A tryptophan sits on a loop at the edge of this binding site, beside a stretch of strands rich in tyrosine and threonine. It belongs to our target, an AraC family transcriptional regulator from Bacteroidales, and the sequence here may be just one domain of that protein.

The target: MESCRSEPLKFVCNKKIDINPKEYWEEIMQLTFLNNKCGYLSLTRLSYDEDIYFEYNDQIYFLYSNVNNIGFRLEDSVLTIEVDNPTKGNLPNTFIISIAQPFDNLDYILQVLFKKPAGNKCYH

The starting design, an 87-residue minibinder: MKRRRLKDRIRRLIKLAQKLLDRIDEHGDDNDDDEVRLLRELARELKDELDDDDDDDDEELERKFKALAFAFVRIFFRDFIFRFRDQ

All structures and binding effects below are model predictions, and experiments might tell a different story.

At the start, the binder's first helix lies against the target's loop residues Trp25, Glu27, Tyr48 and Asp49. Its third helix spreads a series of phenylalanines across the target's strands, while the second offers a hydrogen bond to the target's Gln59. Each trial makes one or more swaps in the parent sequence, meaning the best design so far.

Trial 1 combines Leu16Glu, Arg74Tyr and Arg83His, and the computed result is strongly negative for binding. In the parent sequence, Leu16 rests against the target's Trp25 and Ile28, Arg74 lies on the target's Gln59 and Phe62, and Arg83 has no lasting partner. The variant cannot be placed reliably on the target. Putting a charge against a greasy patch is a plausible cause, though the swaps are not tested separately.

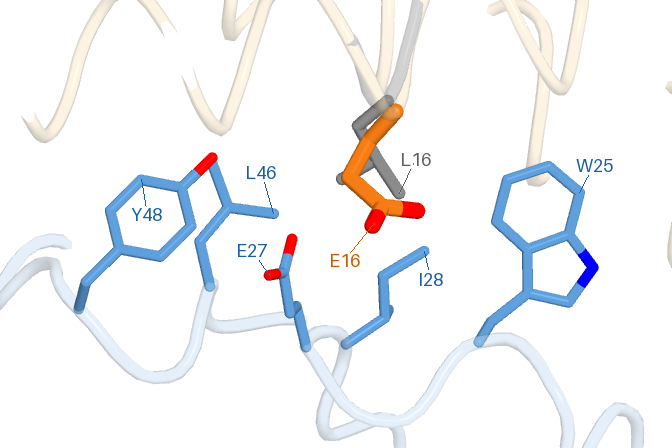
Leu16Glu laid onto the earlier pose, with the old side chain gray, the new one orange, and target residues including Trp25, Glu27 and Ile28 blue. Each close-up shows one of several predicted models, with close polar atoms joined by dashes; a bond that most other predictions lack is treated as absent in the text.

Assuming the binder acquires Phe76Met, as in trial 2, the complex is predicted to be less stable. The original ring on helix 3 meets the target's Trp25, Ile28 and Gln30, and with methionine no dependable binding arrangement emerges. In these surroundings, a flexible chain may be a poor substitute for a broad, rigid ring.

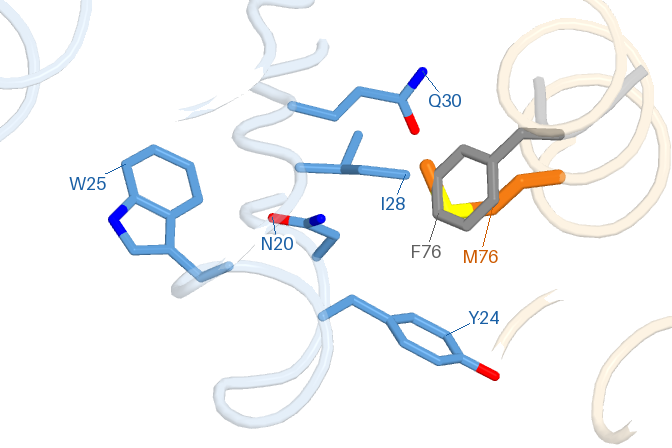
Phe76Met beside the target's Trp25, Ile28 and Gln30.

The Phe70Met variant of trial 3 is modelled as an affinity-neutral change. Phenylalanine at this helix 3 position touches the target's Phe62, and methionine reaches Tyr53 as well. Elsewhere, the binder's Phe76 picks up the target's Asn20 while its Phe84 lets go of the target's Leu34. The gains and losses may cancel, and the swap is not kept.

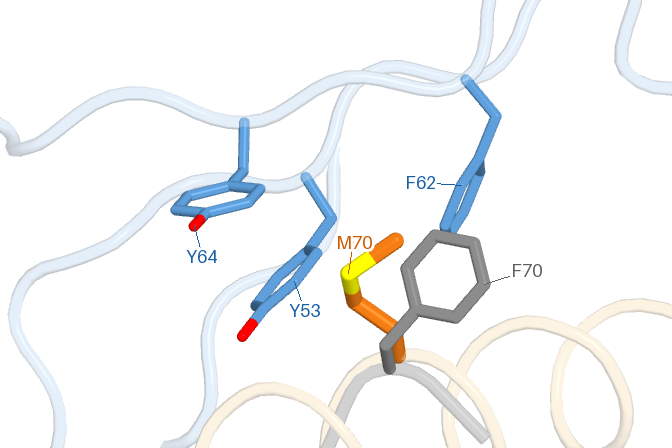
Phe70Met among the target's Tyr53, Phe62 and Tyr64.

When you put Phe70Tyr into the binder in trial 4, predicted affinity falls. The parent's contact with the target's Phe62 gives way to an uncertain placement of the whole binder. Tyrosine adds only a hydroxyl, so perhaps there is little room or no good partner for one at the tip of this ring.

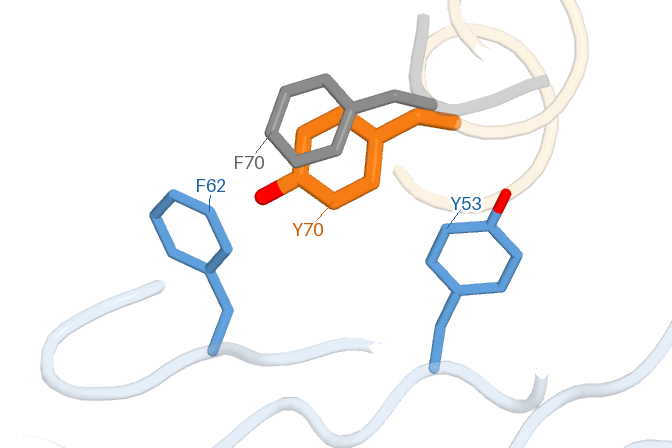
Phe70Tyr next to the target's Tyr53 and Phe62.

Trial 5 brings together Leu20Ile, Phe72Asp and Val73Gly, which compute as far worse for binding than the parent sequence. The original side chains cover the target's Trp25 (from position 20), Ile28 (from 72), and Thr44, Tyr53 and Phe62 (from 73). The variant finds no convincing fit. Aspartate brings charge to a nonpolar contact, and glycine removes a side chain while loosening the helix, so either could contribute.

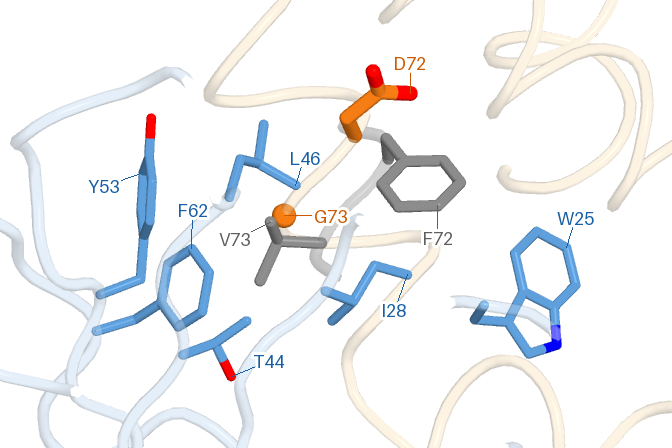
Val73Gly and Phe72Asp laid onto the earlier pose, near the target's Ile28, Thr44, Tyr53 and Phe62.

If the binder takes on Arg12Pro, Phe65Trp and Phe80Met in trial 6, the complex is expected to be less stable. Before the swaps, Arg12 forms a salt bridge with the target's Glu27 and leans on its Tyr48. Phe65 meets the target's Tyr48 and Asp49, and Phe80 its Pro21 and Thr32. The new contacts are too uncertain to read. Proline, which breaks helices and cannot form a salt bridge, is a natural but unproven suspect.

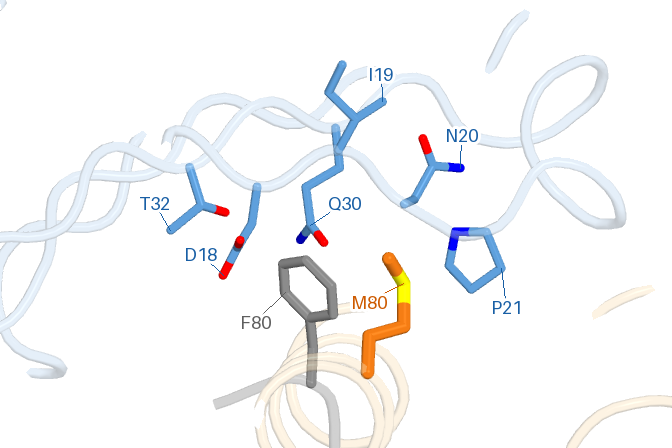
Phe80Met near the target's Asn20, Pro21, Gln30 and Thr32.

Trial 7's variant, with Leu13Ala, Leu16Met and Asp79Asn, is predicted to reduce affinity. In the parent, Leu13 hydrogen-bonds through its backbone to the target's Tyr48, Leu16 covers the target's Trp25 and Ile28, and Asp79 makes no consistent contact. The variant has no well-defined position on the target. Alanine could in principle keep a backbone bond, and the contacts do not reveal which swap matters.

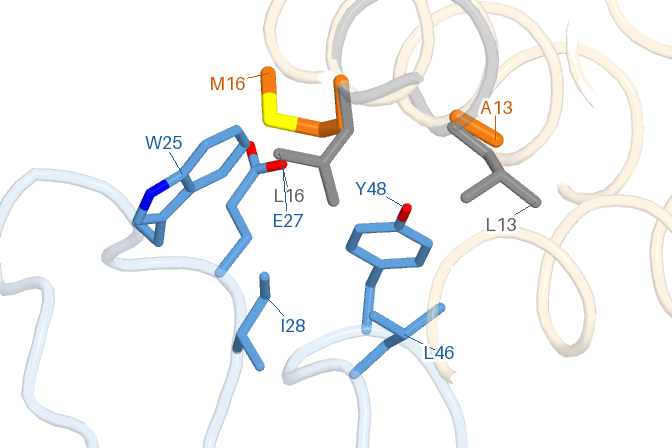
Leu16Met and Leu13Ala laid onto the earlier pose, with the target's Trp25, Ile28, Leu46 and Tyr48.

Put Phe65Tyr, Arg74Lys and Phe84Leu into the binder, as trial 8 does, and predicted affinity rises. Tyr65 gives up the target's Tyr48 but adds a hydrogen bond to its contact with the target's Asp49. Lys74 keeps the target's Phe62 and drops Gln59. Leu84 has no steady partner in this model, where phenylalanine met the target's Lys16, Asp18 and Leu34. The binder's Leu16 also shifts from the target's Ile28 to Glu27.

A hydroxyl facing a carboxylate is an appealing explanation, but the gain belongs to the group. All three swaps enter the parent sequence.

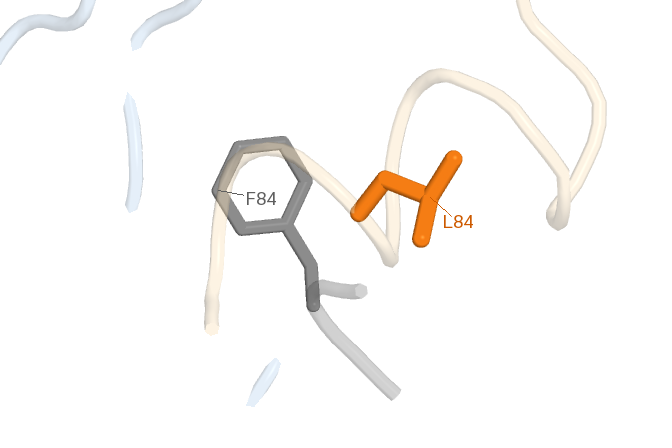
Phe84Leu, with the old binder laid onto the new pose and no target residue near enough to draw.

Trial 9 compares Leu13Phe with this new parent, and the computed effect on binding is strongly negative. The ring settles against the target's Leu46 and Tyr48, but the backbone hydrogen bond to Tyr48 disappears, and the binder's Val73 leaves the target's Thr44. The extra bulk may push the binder out of its seat, at a cost that the new packing cannot repay.

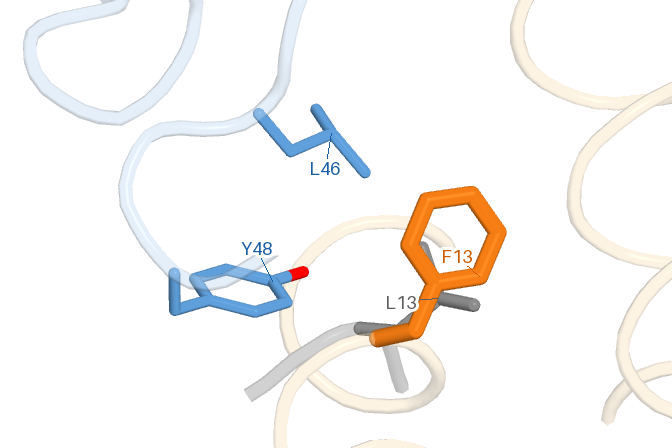
Leu13Phe beside the target's Leu46 and Tyr48.

With Phe77Val in trial 10, the complex is predicted to be more stable. In the parent, this helix 3 phenylalanine spans the target's Gln30, Tyr40, Ser42 and Glu55, whereas valine touches only Glu55. Meanwhile the binder's Lys74 gains the target's Ile60, and its Phe76 regains the target's Gln30. A large ring may be awkward on this fairly polar patch, and trimming it may let the neighbours settle. Val77 is carried forward.

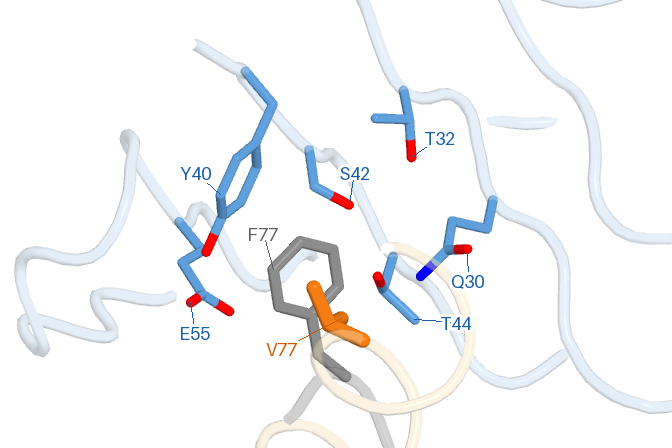
Phe77Val with the target's Gln30, Tyr40, Ser42 and Glu55.

For the bound binder, trial 11's Phe70His is predicted to be affinity-neutral. Histidine preserves the contact with the target's Phe62 and adds Ile60. A compact polar ring seems acceptable here, suggesting that tyrosine's trouble is more than polarity alone. The parent sequence keeps phenylalanine.

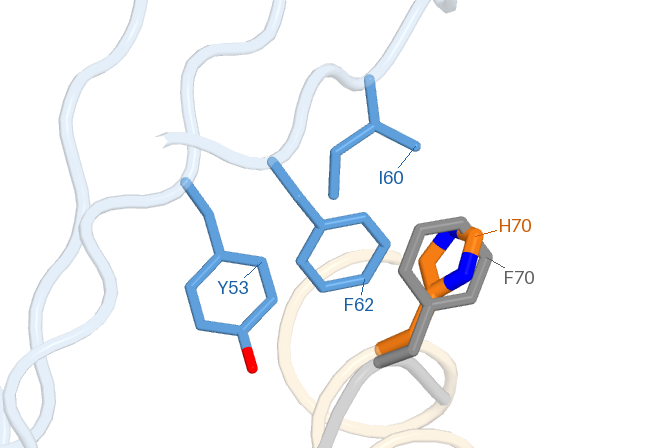
Phe70His near the target's Tyr53, Ile60 and Phe62.

When you introduce Phe70Arg, Phe72Tyr and Leu84Phe in trial 12, modelled affinity falls sharply. Arg70 only grazes the target's Tyr53 and Phe62. Tyr72 holds the target's Ile28 but trades Trp25 for Leu46. Phe84 meets the target's Lys16 in place of Asp18 and Leu34, which leucine reaches in the current parent. The binder's Leu16 and Lys19 also lose the target's Trp25, and Lys19 loses its hydrogen bond to the backbone of the target's Tyr24. Loosening around that loop may contribute, but no single swap can be blamed.

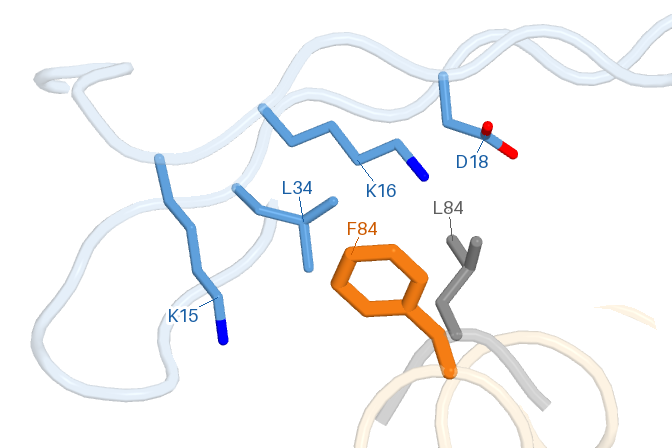
Leu84Phe beside the target's Lys16, Asp18 and Leu34.

Computed against the parent sequence, Val73Ile in trial 13 is flat for binding. Both side chains sit on the target's Thr44 and Tyr53. There appears to be room for the extra carbon but no reward for it, and valine stays.

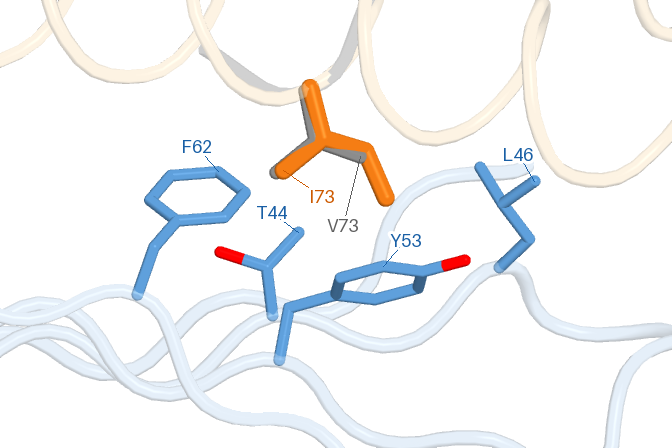
Val73Ile among the target's Thr44, Leu46, Tyr53 and Phe62.

Assuming the binder acquires Phe70Met, Val73Leu and Phe76Glu in trial 14, the complex is expected to be about as stable as before. Met70 moves from the target's Phe62 to Tyr53 and Tyr64, and Leu73 adds that same Tyr64 to valine's contacts. Glu76 retains the target's Ile28 but gives up Trp25 and Gln30. Elsewhere, the binder's Phe72, Val77 and Arg85 gain the target's Leu46, Tyr53 and Tyr40, respectively.

Helix 1 loses the same contacts with the target's Tyr24 and Trp25 as in trial 12. New packing on the strands may compensate, so neither those contacts nor a ring at binder position 76 looks indispensable. The parent sequence is unchanged.

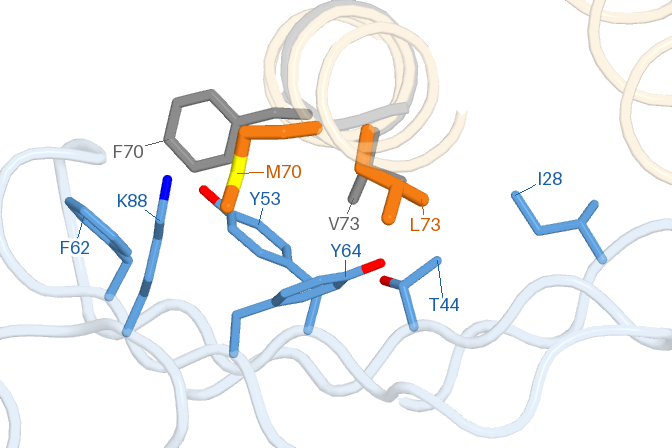
Val73Leu and Phe70Met with the target's Thr44, Tyr53, Phe62 and Tyr64.

The Leu84Lys variant in trial 15 is a neutral change for predicted affinity. Leucine, near the end of helix 3, lies against the target's Asp18 and Leu34, while lysine merely brushes Asp18. That packing seems to be worth little, or the attraction of opposite charges makes up for it. Leucine remains.

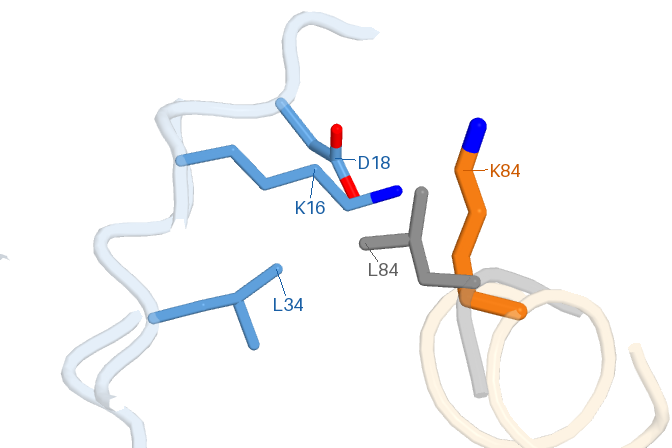
Leu84Lys near the target's Lys16, Asp18 and Leu34.

When Leu16Phe goes into the binder in trial 16, computed affinity drops. Leucine here touches the target's Trp25, Glu27 and Tyr48, and phenylalanine instead meets Tyr24, Glu27 and Ile28. The target's Asp49 trades its salt bridge with the binder's Arg9 for one with Lys66. The binder's Lys19 and Tyr65 gain some packing, but the hydrogen bonds from its Leu13 and Lys19 are lost. As at position 13, a bigger side chain seems to displace helix 1.

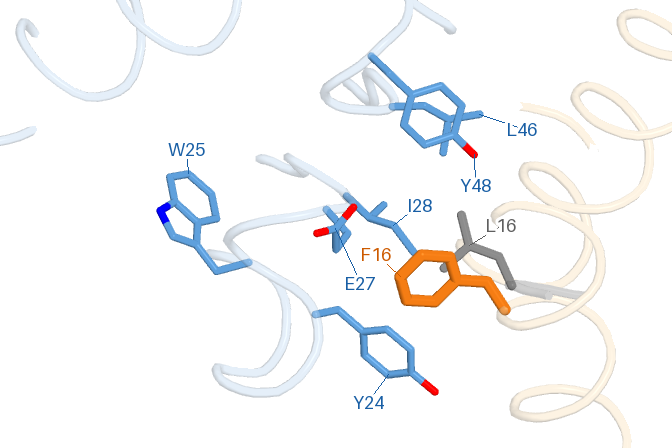
Leu16Phe among the target's Tyr24, Trp25, Glu27, Ile28 and Tyr48.

Trial 17 combines Arg12Lys, Phe70Trp and Arg85Met, with a computed outcome that is negative for binding. Lys12 stays on the target's Tyr48 but lacks the salt bridge to Glu27. Trp70 extends beyond the target's Phe62 to Tyr53 and Tyr64. Met85 lies against the target's Cys38 and Tyr40, where arginine hydrogen-bonded to the Cys38 backbone. Although the binder's Tyr65 gains contact with the target's Tyr48, its Arg9 and Leu13 lose their polar links to that loop. Together, the swaps appear to exchange specific bonds for less valuable packing.

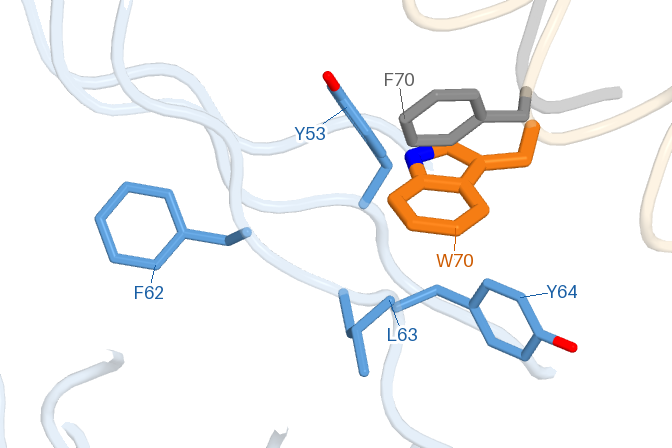
Phe70Trp beside the target's Tyr53, Phe62 and Tyr64.

Given Leu13Phe, Leu84Asp and Arg85Glu in trial 18, the complex is predicted to be much less stable. Phe13 touches the target's Leu46 and again forfeits the bond to Tyr48. Asp84 replaces leucine's packing with a negative charge close to the target's Asp18. Glu85 loses the bond to the target's Cys38 and only skims its Lys16, while the binder's Val77 gains the target's Tyr40. Leu13Phe causes a large predicted loss by itself, so any added cost from charge repulsion is uncertain.

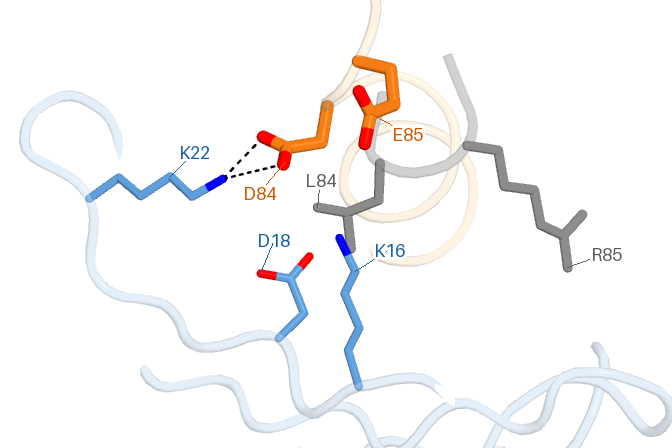
Leu84Asp and Arg85Glu, with the old binder laid onto the new pose, near the target's Lys16, Asp18 and Lys22.

In trial 19, Phe70Ile is predicted to enhance affinity. Isoleucine keeps the contact with the target's Phe62 and adds Tyr64. Methionine and tryptophan also reach Tyr64 in earlier combinations without a net gain, so the advantage may lie in how a compact, branched side chain fits against these rings. The swap is kept.

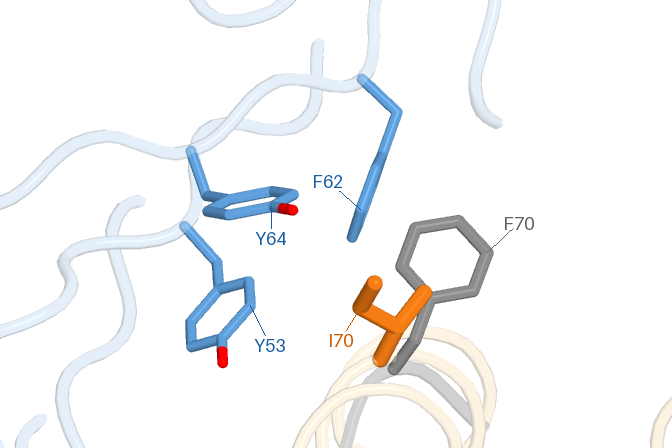
Phe70Ile with the target's Tyr53, Phe62 and Tyr64.

The best design overall carries Phe65Tyr, Phe70Ile, Arg74Lys, Phe77Val and Phe84Leu. It is predicted to bind far better than the starting design, and its interface is modelled with confidence.

Its sequence: MKRRRLKDRIRRLIKLAQKLLDRIDEHGDDNDDDEVRLLRELARELKDELDDDDDDDDEELERKYKALAIAFVKIFVRDFIFRLRDQ

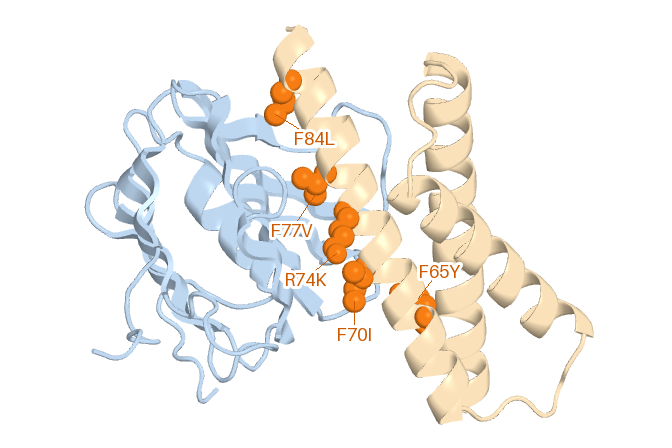
The whole final complex, with the target pale blue, the binder pale orange, and the side chains that differ from the start as orange spheres.

So what does this target want from a binder? Along helix 1, the predictions favor leucines at 13 and 16, which preserve the backbone bond to the target's Tyr48 and the fit against its Trp25. The best design also keeps Leu20 and Lys19 on that tryptophan, with Arg9 and Arg12 pairing with the target's Asp49 and Glu27.

On helix 3, they favor keeping phenylalanines at 72 and 76 against the target's Trp25 and Ile28, and placing smaller branched side chains over the strands: isoleucine at 70, valine or isoleucine at 73, and valine at 77. Tyrosine at 65 offers a hydrogen bond to the target's Asp49, though its benefit is seen only alongside other swaps, and position 84 accepts leucine or lysine.

The clearest things to avoid in the binder are phenylalanine at 13 or 16, tyrosine at 70 and methionine at 76. With less certainty, since the evidence comes from combined swaps, the predictions also argue against acidic residues at 16, 72 or 84, and against proline or glycine within the contacting helices.